Designing an antibody Fv against a Nocardiopsis AsnC family protein

The site on this Nocardiopsis AsnC family protein is a mostly helical surface where small hydrophobic side chains lie among acids and arginines, with an acidic tail nearby. A binder has to cover the nonpolar patches without stranding the charges between them. All structures and binding effects described here come from computation, not experiment.

Target: MSAMTERLDELADVARLRREVDVIERDRITAAREAGASWDRIAQTLGIRTRQGAQQRHTALIKATTPEDE

Starting Fv: VH: QVQLVQSGGGVVQPGRSLKLSCLASGYTFTKYDMNWVKQRPGRGLEWIGRIDPKNGHTHYNQDFKDRFTISRDKSKNTLYLQMNSLRPEDTAVYYCAREIYVRLDDWGQGTLVTVSS VL: DIQMTQSPSTLSASVGDRVTITCKASENIFIFLSWYQQKPGKAPKLLIYGADSLHTGVPSRFSGSGSGTDFTLTISSLQPDDFATYYCGQGKSSHLTFGQGTKVEVK

Predicted complex (target, then binder):
Amino acid sequence: MSAMTERLDELADVARLRREVDVIERDRITAAREAGASWDRIAQTLGIRTRQGAQQRHTALIKATTPEDE
Amino acid sequence: QVQLVQSGGGVVQPGRSLKLSCLASGYTFTKYDMNWVKQRPGRGLEWIGRIDPKNGHTHYNQDFKDRFTISRDKSKNTLYLQMNSLRPEDTAVYYCAREIYVRLDDWGQGTLVTVSS
Amino acid sequence: DIQMTQSPSTLSASVGDRVTITCKASENIFIFLSWYQQKPGKAPKLLIYGADSLHTGVPSRFSGSGSGTDFTLTISSLQPDDFATYYCGQGKSSHLTFGQGTKVEVK
């Protein structure tokens, strides 16, 4: 197995882990909203500049992590 | 509904070969890695390997790499496990499973392979 | 390879009991741990992913906790349907590995 193939496999592992974290982040934002957190507080917690940015982040996470073909 | 329907098992003599199949439906087959998992009778789960069904790239547990080959047919939504030079310790139930990110979220019903003389 | 060790190997319990199963990883796997349930003659079924997130359709009496190397599956009030063998599995490495299993059986 070439060094290039090994580096690409390692990079793919990061992509796998990132996608799993996206699911977790999606769920924890939803839980925070259900517990009464404002979008401003969620933005502050995530290090996002604006409440609109936090809303957009959550929408993007939902879209990217919804299983296809139900 | 995601469904993984397995076939191809049976009783075989040592040294022979067997090809297991796993038919996938209810989702876009090429979007998720597919895995094979071995479970010997009364034992735990052992990962065999995975395939990216889009491009056919595979990754194997070193213990199986020399005798087992994972492949797929995109046009048939089917995953395969080719098992060569079978030994009695290969007697097990073999599962196919869909990998979503870092977990196995849907599993086939399992296929029993018995290797005995 | 990342080794996963479960405790206990077998657990006898009654309906209504609080059941706790532990899983220890040989190195830091952060939160990339899943729990699976398997009944005799059936395939494993995903219960929990990301250490503490319930998979779709899993009853809320199941919960998970932990990070790093030490993880716990808890069943708050055991039901008849919960007698099964439970496996933890890590996904931090592309080489997936599982614990040896914990059989939860009728007292």

H: and L: mark the antibody's heavy and light chains, each numbered sequentially; unprefixed residues belong to the target. The starting Fv serves as the first lead.

1. L:G50→L puts a side chain on a CDR-L2 glycine that grazes E20 and I24. Predicted affinity is lower, and no reliable binding mode emerges. There is probably too little room for leucine against the helix.

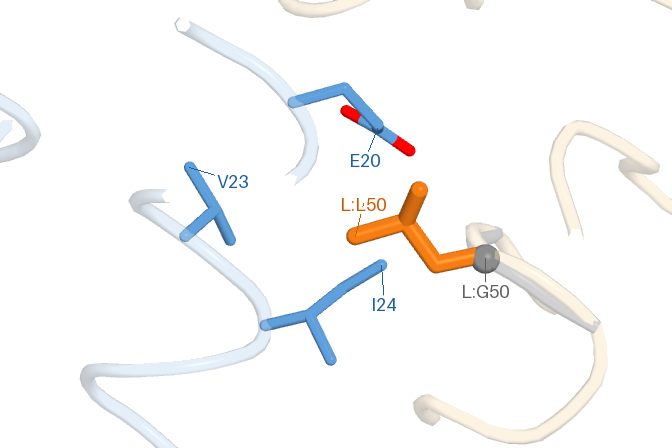
L:G50→L overlaid on the earlier pose near E20, V23 and I24, with the old residue gray, the new one orange and the target blue. Each close-up shows one of several predicted models, with close polar atoms joined by dashes; the text counts only contacts that most of the models share.

2. This design combines H:K54→E and H:D105→T, both without steady target contact, with L:D52→S at a salt bridge to R28 and L:K92→L at a glancing contact with L17. Predicted affinity is essentially unchanged, so the lead stays. L:L92 packs against L17, while L:S52 and the L:G50 backbone hydrogen-bond to R28, perhaps compensating for the lost ion pair.

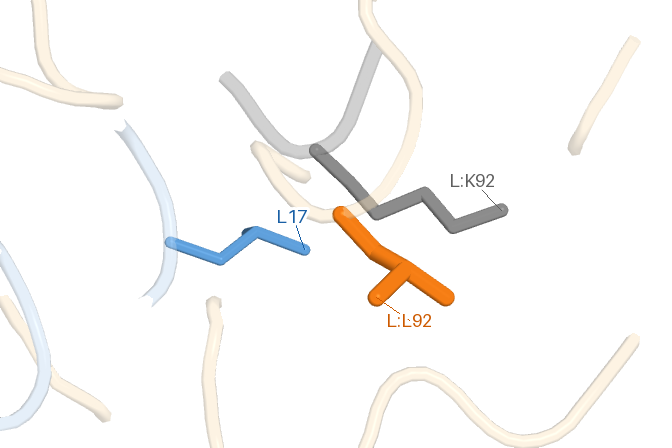
L:K92→L beside L17.

3. H:Y101→R replaces the CDR-H3 ring lying across R19, E20 and V23. The design is a poorer predicted binder, and its placement is uncertain. Arginine might pair with E20, but it likely sacrifices flat packing and crowds R19 with positive charge.

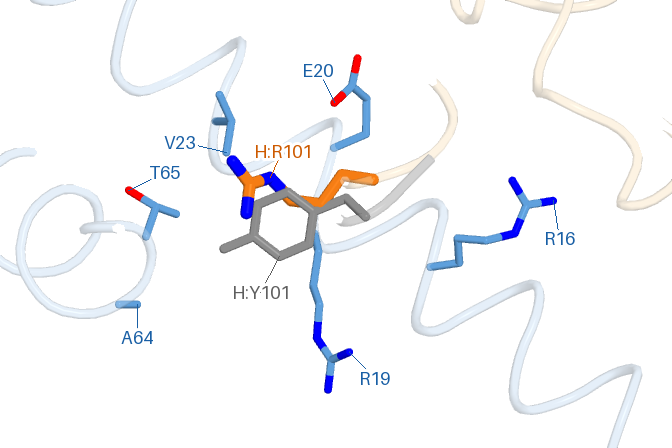
H:Y101→R with R16, R19, E20, V23, A64 and T65.

4. L:Y49→I changes a framework tyrosine that rests on V23 and hydrogen-bonds to D27. It outperforms in silico and becomes the current lead. The isoleucine only brushes the helix, but L:S53 now bonds to D27, H:R103 packs against E20, and H:Y32 reaches the E68 backbone. R16 loses both its salt bridge to H:E99 and its unfavorable neighbor H:R50. Removing the ring may let the surrounding loops settle closer.

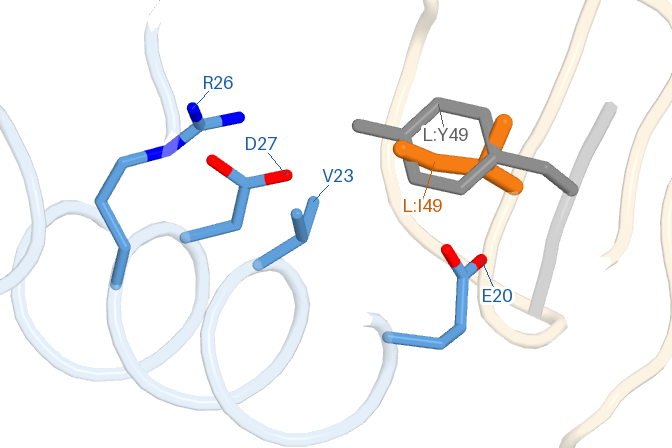
L:Y49→I with E20, V23, R26 and D27.

5. H:G26→R and H:R98→G alter a backbone hydrogen bond to E70 and a salt bridge to D69, while H:Y101→F and L:I31→P change residues packed on R19/E20/V23 and I24, respectively. The combination underperforms in silico. With no dependable pose to inspect, losing the D69 ion pair is only one possible cause.

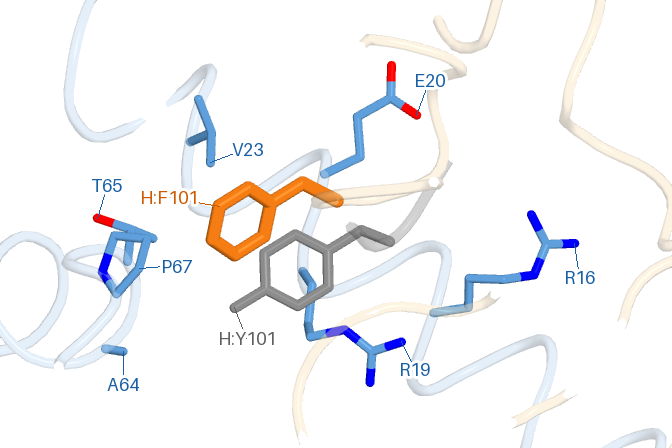
H:Y101→F amid R16, R19, E20, V23, A64, T65 and P67.

6. H:Y27→W enlarges a CDR-H1 residue skimming E68, alongside L:I31→P at I24 and L:D52→S at the R28 salt bridge. This is a far better predicted binder, and it takes over as lead. The tryptophan lightly touches E68 through E70, the proline keeps the I24 packing, and L:S52 and the L:G50 backbone bond to R28; H:Y32 releases E68. Proline may stiffen CDR-L1, but these modest contact changes hardly explain the gain, and no mutation can be credited alone.

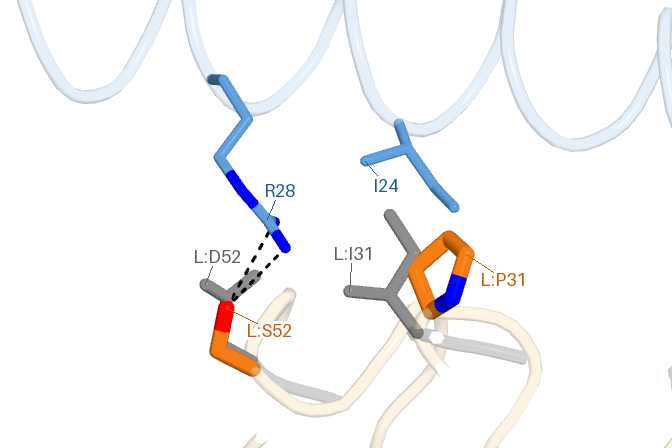
L:I31→P and L:D52→S beside I24 and R28.

7. L:I49→S shrinks the residue brushing E20, V23 and D27, accompanied by H:E99→Q, H:D105→T and L:H95→E, none at a steady contact. Predicted affinity is higher, and all four carry forward in the new lead. L:S49 makes no lasting contact and H:Q99 grazes R16. H:R103 extends onto V23 and the H:T28 backbone bonds to E68, although H:R50 again nears R16 and hydrogen bonds from H:H59 to D9 and L:S93 to R16 disappear. Less bulk at L:49 or less negative charge in CDR-H3 could be helping.

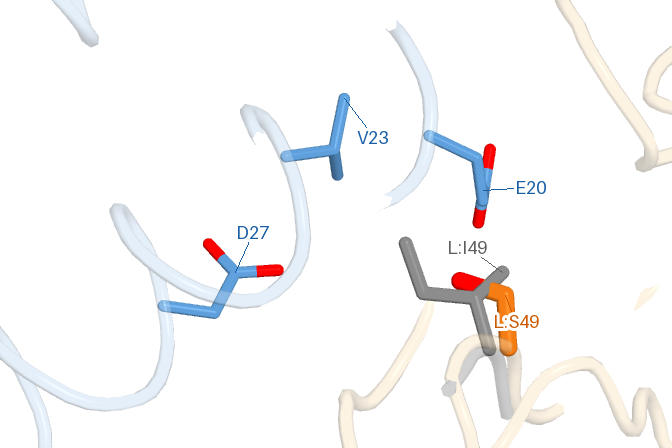
L:I49→S near E20, V23 and D27.

8. H:T28→H replaces a hydrogen-bonding partner of E68, H:N55→S changes a noncontacting residue, and L:S93→A trims one skimming R16. The design performs comparably in silico and is set aside. The histidine merely grazes E68, but H:K31 forms a salt bridge there and H:H57 packs against D9, which may offset the loss.

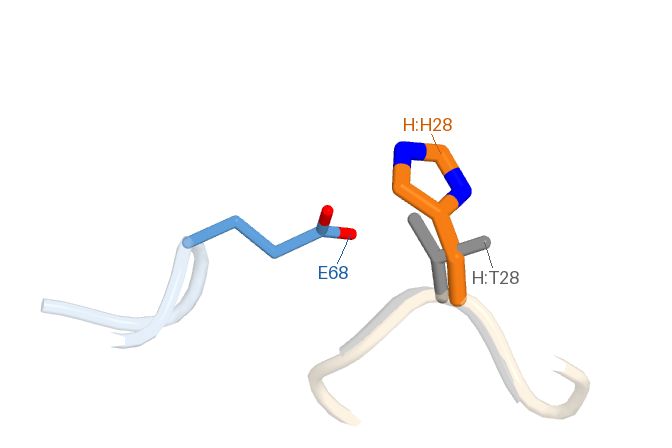
H:T28→H beside E68.

9. H:R50→P removes the positive charge near R16, and L:F32→L shrinks the ring covering L17, E20, V21 and I24. They come with L:S52→G and L:S53→I, at hydrogen bonds to R28 and D27. The result is a poorer predicted binder. L:I53 packs on V23, I24 and D27, but both serine hydrogen bonds vanish, L:L32 retains only E20, and the tail contacts rearrange. The new packing apparently cannot repay the losses.

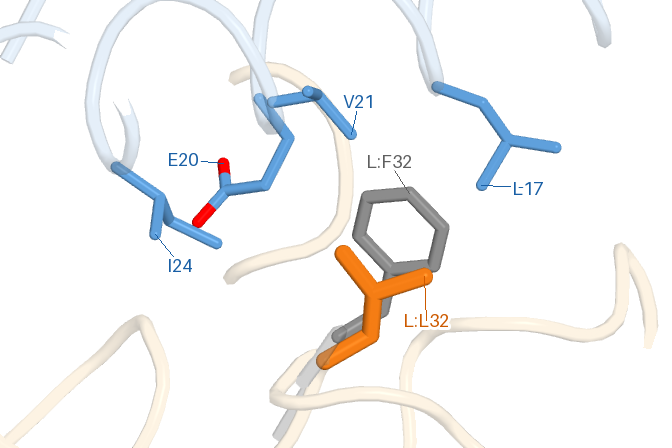
L:F32→L with L17, E20, V21 and I24.

10. H:R103→K changes the residue that pairs with E20 and packs on E20 and V23. With it come the noncontacting H:D52→N and two reversions, L:P31→I near I24 and L:S52→D at R28. Predicted affinity is much lower. Lysine keeps the salt bridge without the packing, L:I31 and L:D52 resume their original contacts, and H:V2 and H:T28 release the tail. Charge alone may be insufficient at H:103, though undoing part of design 6 could matter as much.

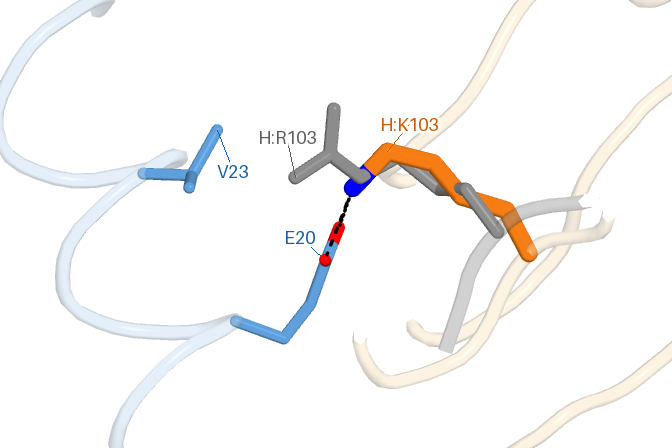
H:R103→K beside E20 and V23.

11. H:Y32→H and H:H57→K alter residues lightly touching P67/E68 and T5/D9, respectively; H:L104→I lies off the interface. Predicted affinity barely moves, and the lead is retained. H:K57 packs and pairs with D9, while H:V2 and H:T28 lose their tail contacts, possibly an even trade between the site's edges.

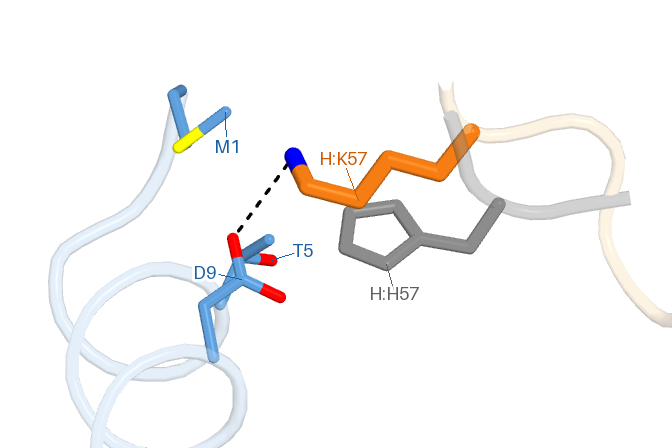
H:H57→K near M1, T5 and D9.

12. H:K54→E and H:N55→S change noncontacting CDR-H2 residues, and L:S93→A again trims the serine near R16. This is an equivalent predicted binder and is not adopted. None of the new side chains holds the target, and added H:H57 packing on D9 brings no evident benefit. These positions seem tolerant.

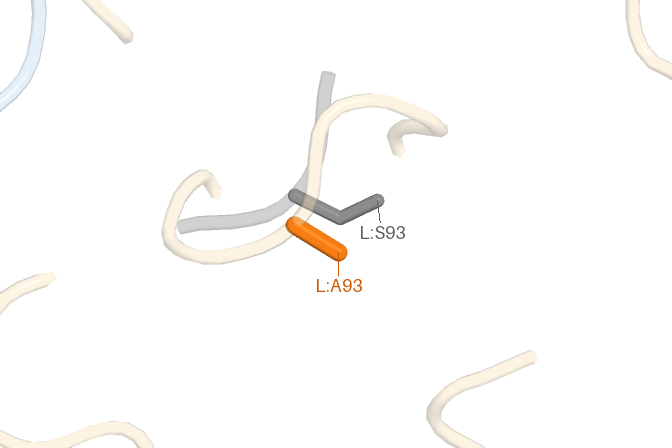
L:S93→A, with no target residue close enough to draw.

13. H:T28→I, H:R50→P and H:R98→G replace residues that respectively bond to E68, approach R16 and pair with D69, while H:V102→S changes one packed on R16 and E20. The design underperforms badly in silico. H:S102 hydrogen-bonds to E20, but the other three make no steady contact, and packing on P67, D69 and V23 is lost. Wholesale release of the tail is a plausible cause.

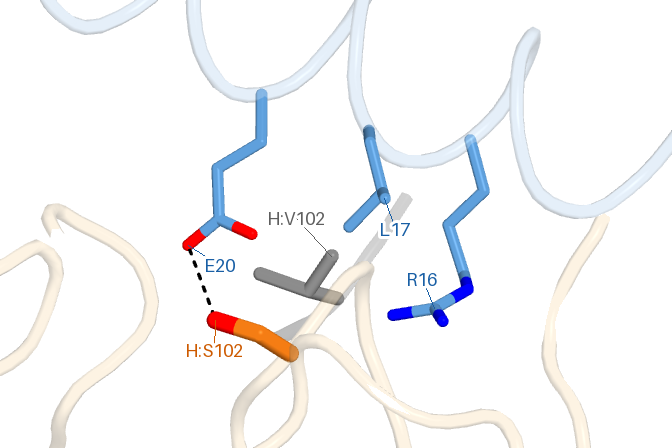
H:V102→S with R16, L17 and E20.

14. H:R103→E reverses the charge paired with E20, together with H:T28→S at the E68 hydrogen bonds and L:F30→L at a faint V21 contact. Predicted affinity falls sharply. Glutamate now faces glutamate, and the other two mutations loosen their contacts. Repulsion at E20 probably outweighs the tail interactions gained by H:G26, H:K31 and H:Y32.

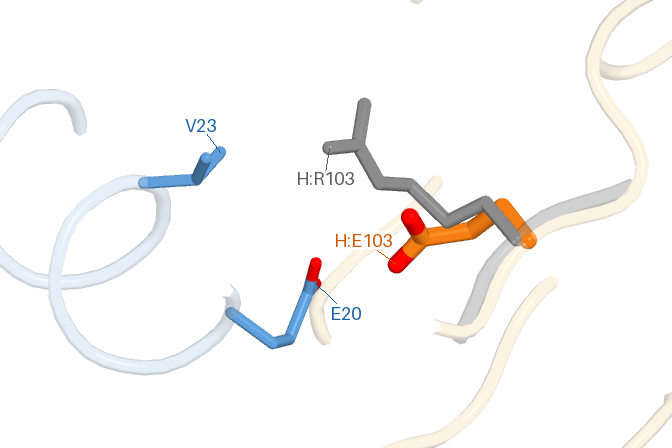
H:R103→E beside E20 and V23.

15. H:R98→T and H:R103→L remove the partners of D69 and E20, H:I100→F enlarges the residue on P67, and L:S93→G strips the side chain near R16. This is a much poorer predicted binder. H:F100 still packs on P67 and H:L103 on E20, and H:R50 finds D13, but both CDR-H3 salt bridges are gone. Nonpolar contact seems a poor substitute for pairing these acids.

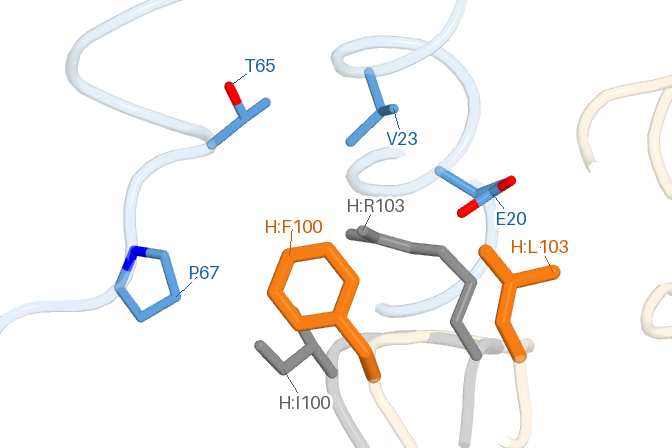
H:I100→F and H:R103→L with E20, V23, T65 and P67.

16. L:F32→Y adds a hydroxyl to the ring spanning L17, E20, V21 and I24. It underperforms in silico. The tyrosine hydrogen-bonds to the L17 backbone but loses I24, and H:R103 comes off V23. The hydroxyl likely displaces the ring, costing more in packing than its bond returns.

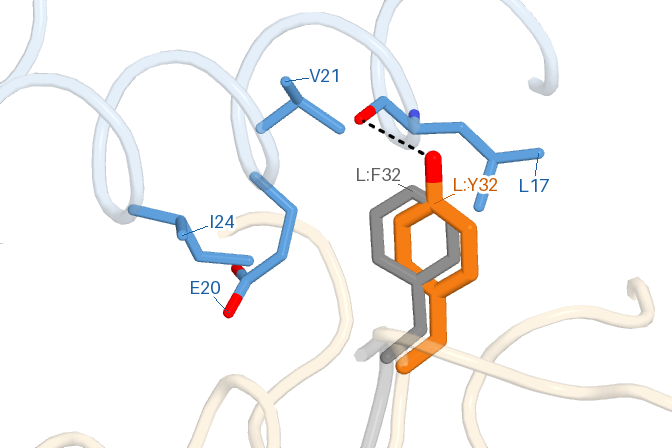
L:F32→Y with L17, E20, V21 and I24.

Design 7 is the best overall and a far better predicted binder than the start, although its modelled interface is only moderately certain. It carries H:Y27→W, H:E99→Q, H:D105→T, L:I31→P, L:Y49→S, L:D52→S and L:H95→E.

Final Fv: VH: QVQLVQSGGGVVQPGRSLKLSCLASGWTFTKYDMNWVKQRPGRGLEWIGRIDPKNGHTHYNQDFKDRFTISRDKSKNTLYLQMNSLRPEDTAVYYCARQIYVRLTDWGQGTLVTVSS VL: DIQMTQSPSTLSASVGDRVTITCKASENIFPFLSWYQQKPGKAPKLLISGASSLHTGVPSRFSGSGSGTDFTLTISSLQPDDFATYYCGQGKSSELTFGQGTKVEVK

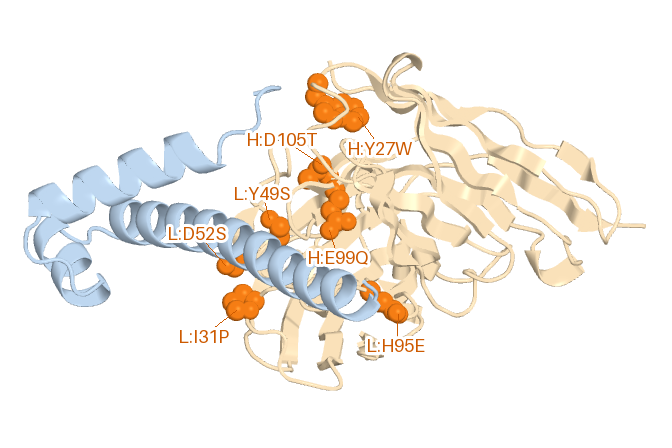
The final complex, with the target pale blue, the binder pale orange and side chains that differ from the start as orange spheres.

The predictions favor a binder that surrounds E20 with both packing and positive charge. H:Y101 lays an aromatic ring across R19, E20 and V23, H:V102 packs on R16 and E20, and L:F32 covers L17, V21 and I24, where phenylalanine is preferred to tyrosine. Arginine at H:103 supplies both a salt bridge and packing. Every design replacing it is a much poorer predicted binder, though each carries other mutations too.

Toward D27 and R28, the models favor small residues: glycine at L:50, hydrogen-bonding serines at L:52 and L:53, and something smaller than tyrosine at L:49. Proline at L:31 and tryptophan at H:27 are supported only as part of a group. On the tail, H:R98 pairs with D69 and H:I100 packs on P67, while the H:T28 bonds to E68 appear replaceable.

The changes to avoid, on these predictions, are bulk at L:50, arginine at H:101, an acid facing E20, and removal of either CDR-H3 arginine. Extra peripheral contacts at D9 show no net computed benefit, and a new hydrogen bond is unlikely to help if it disturbs the central packing.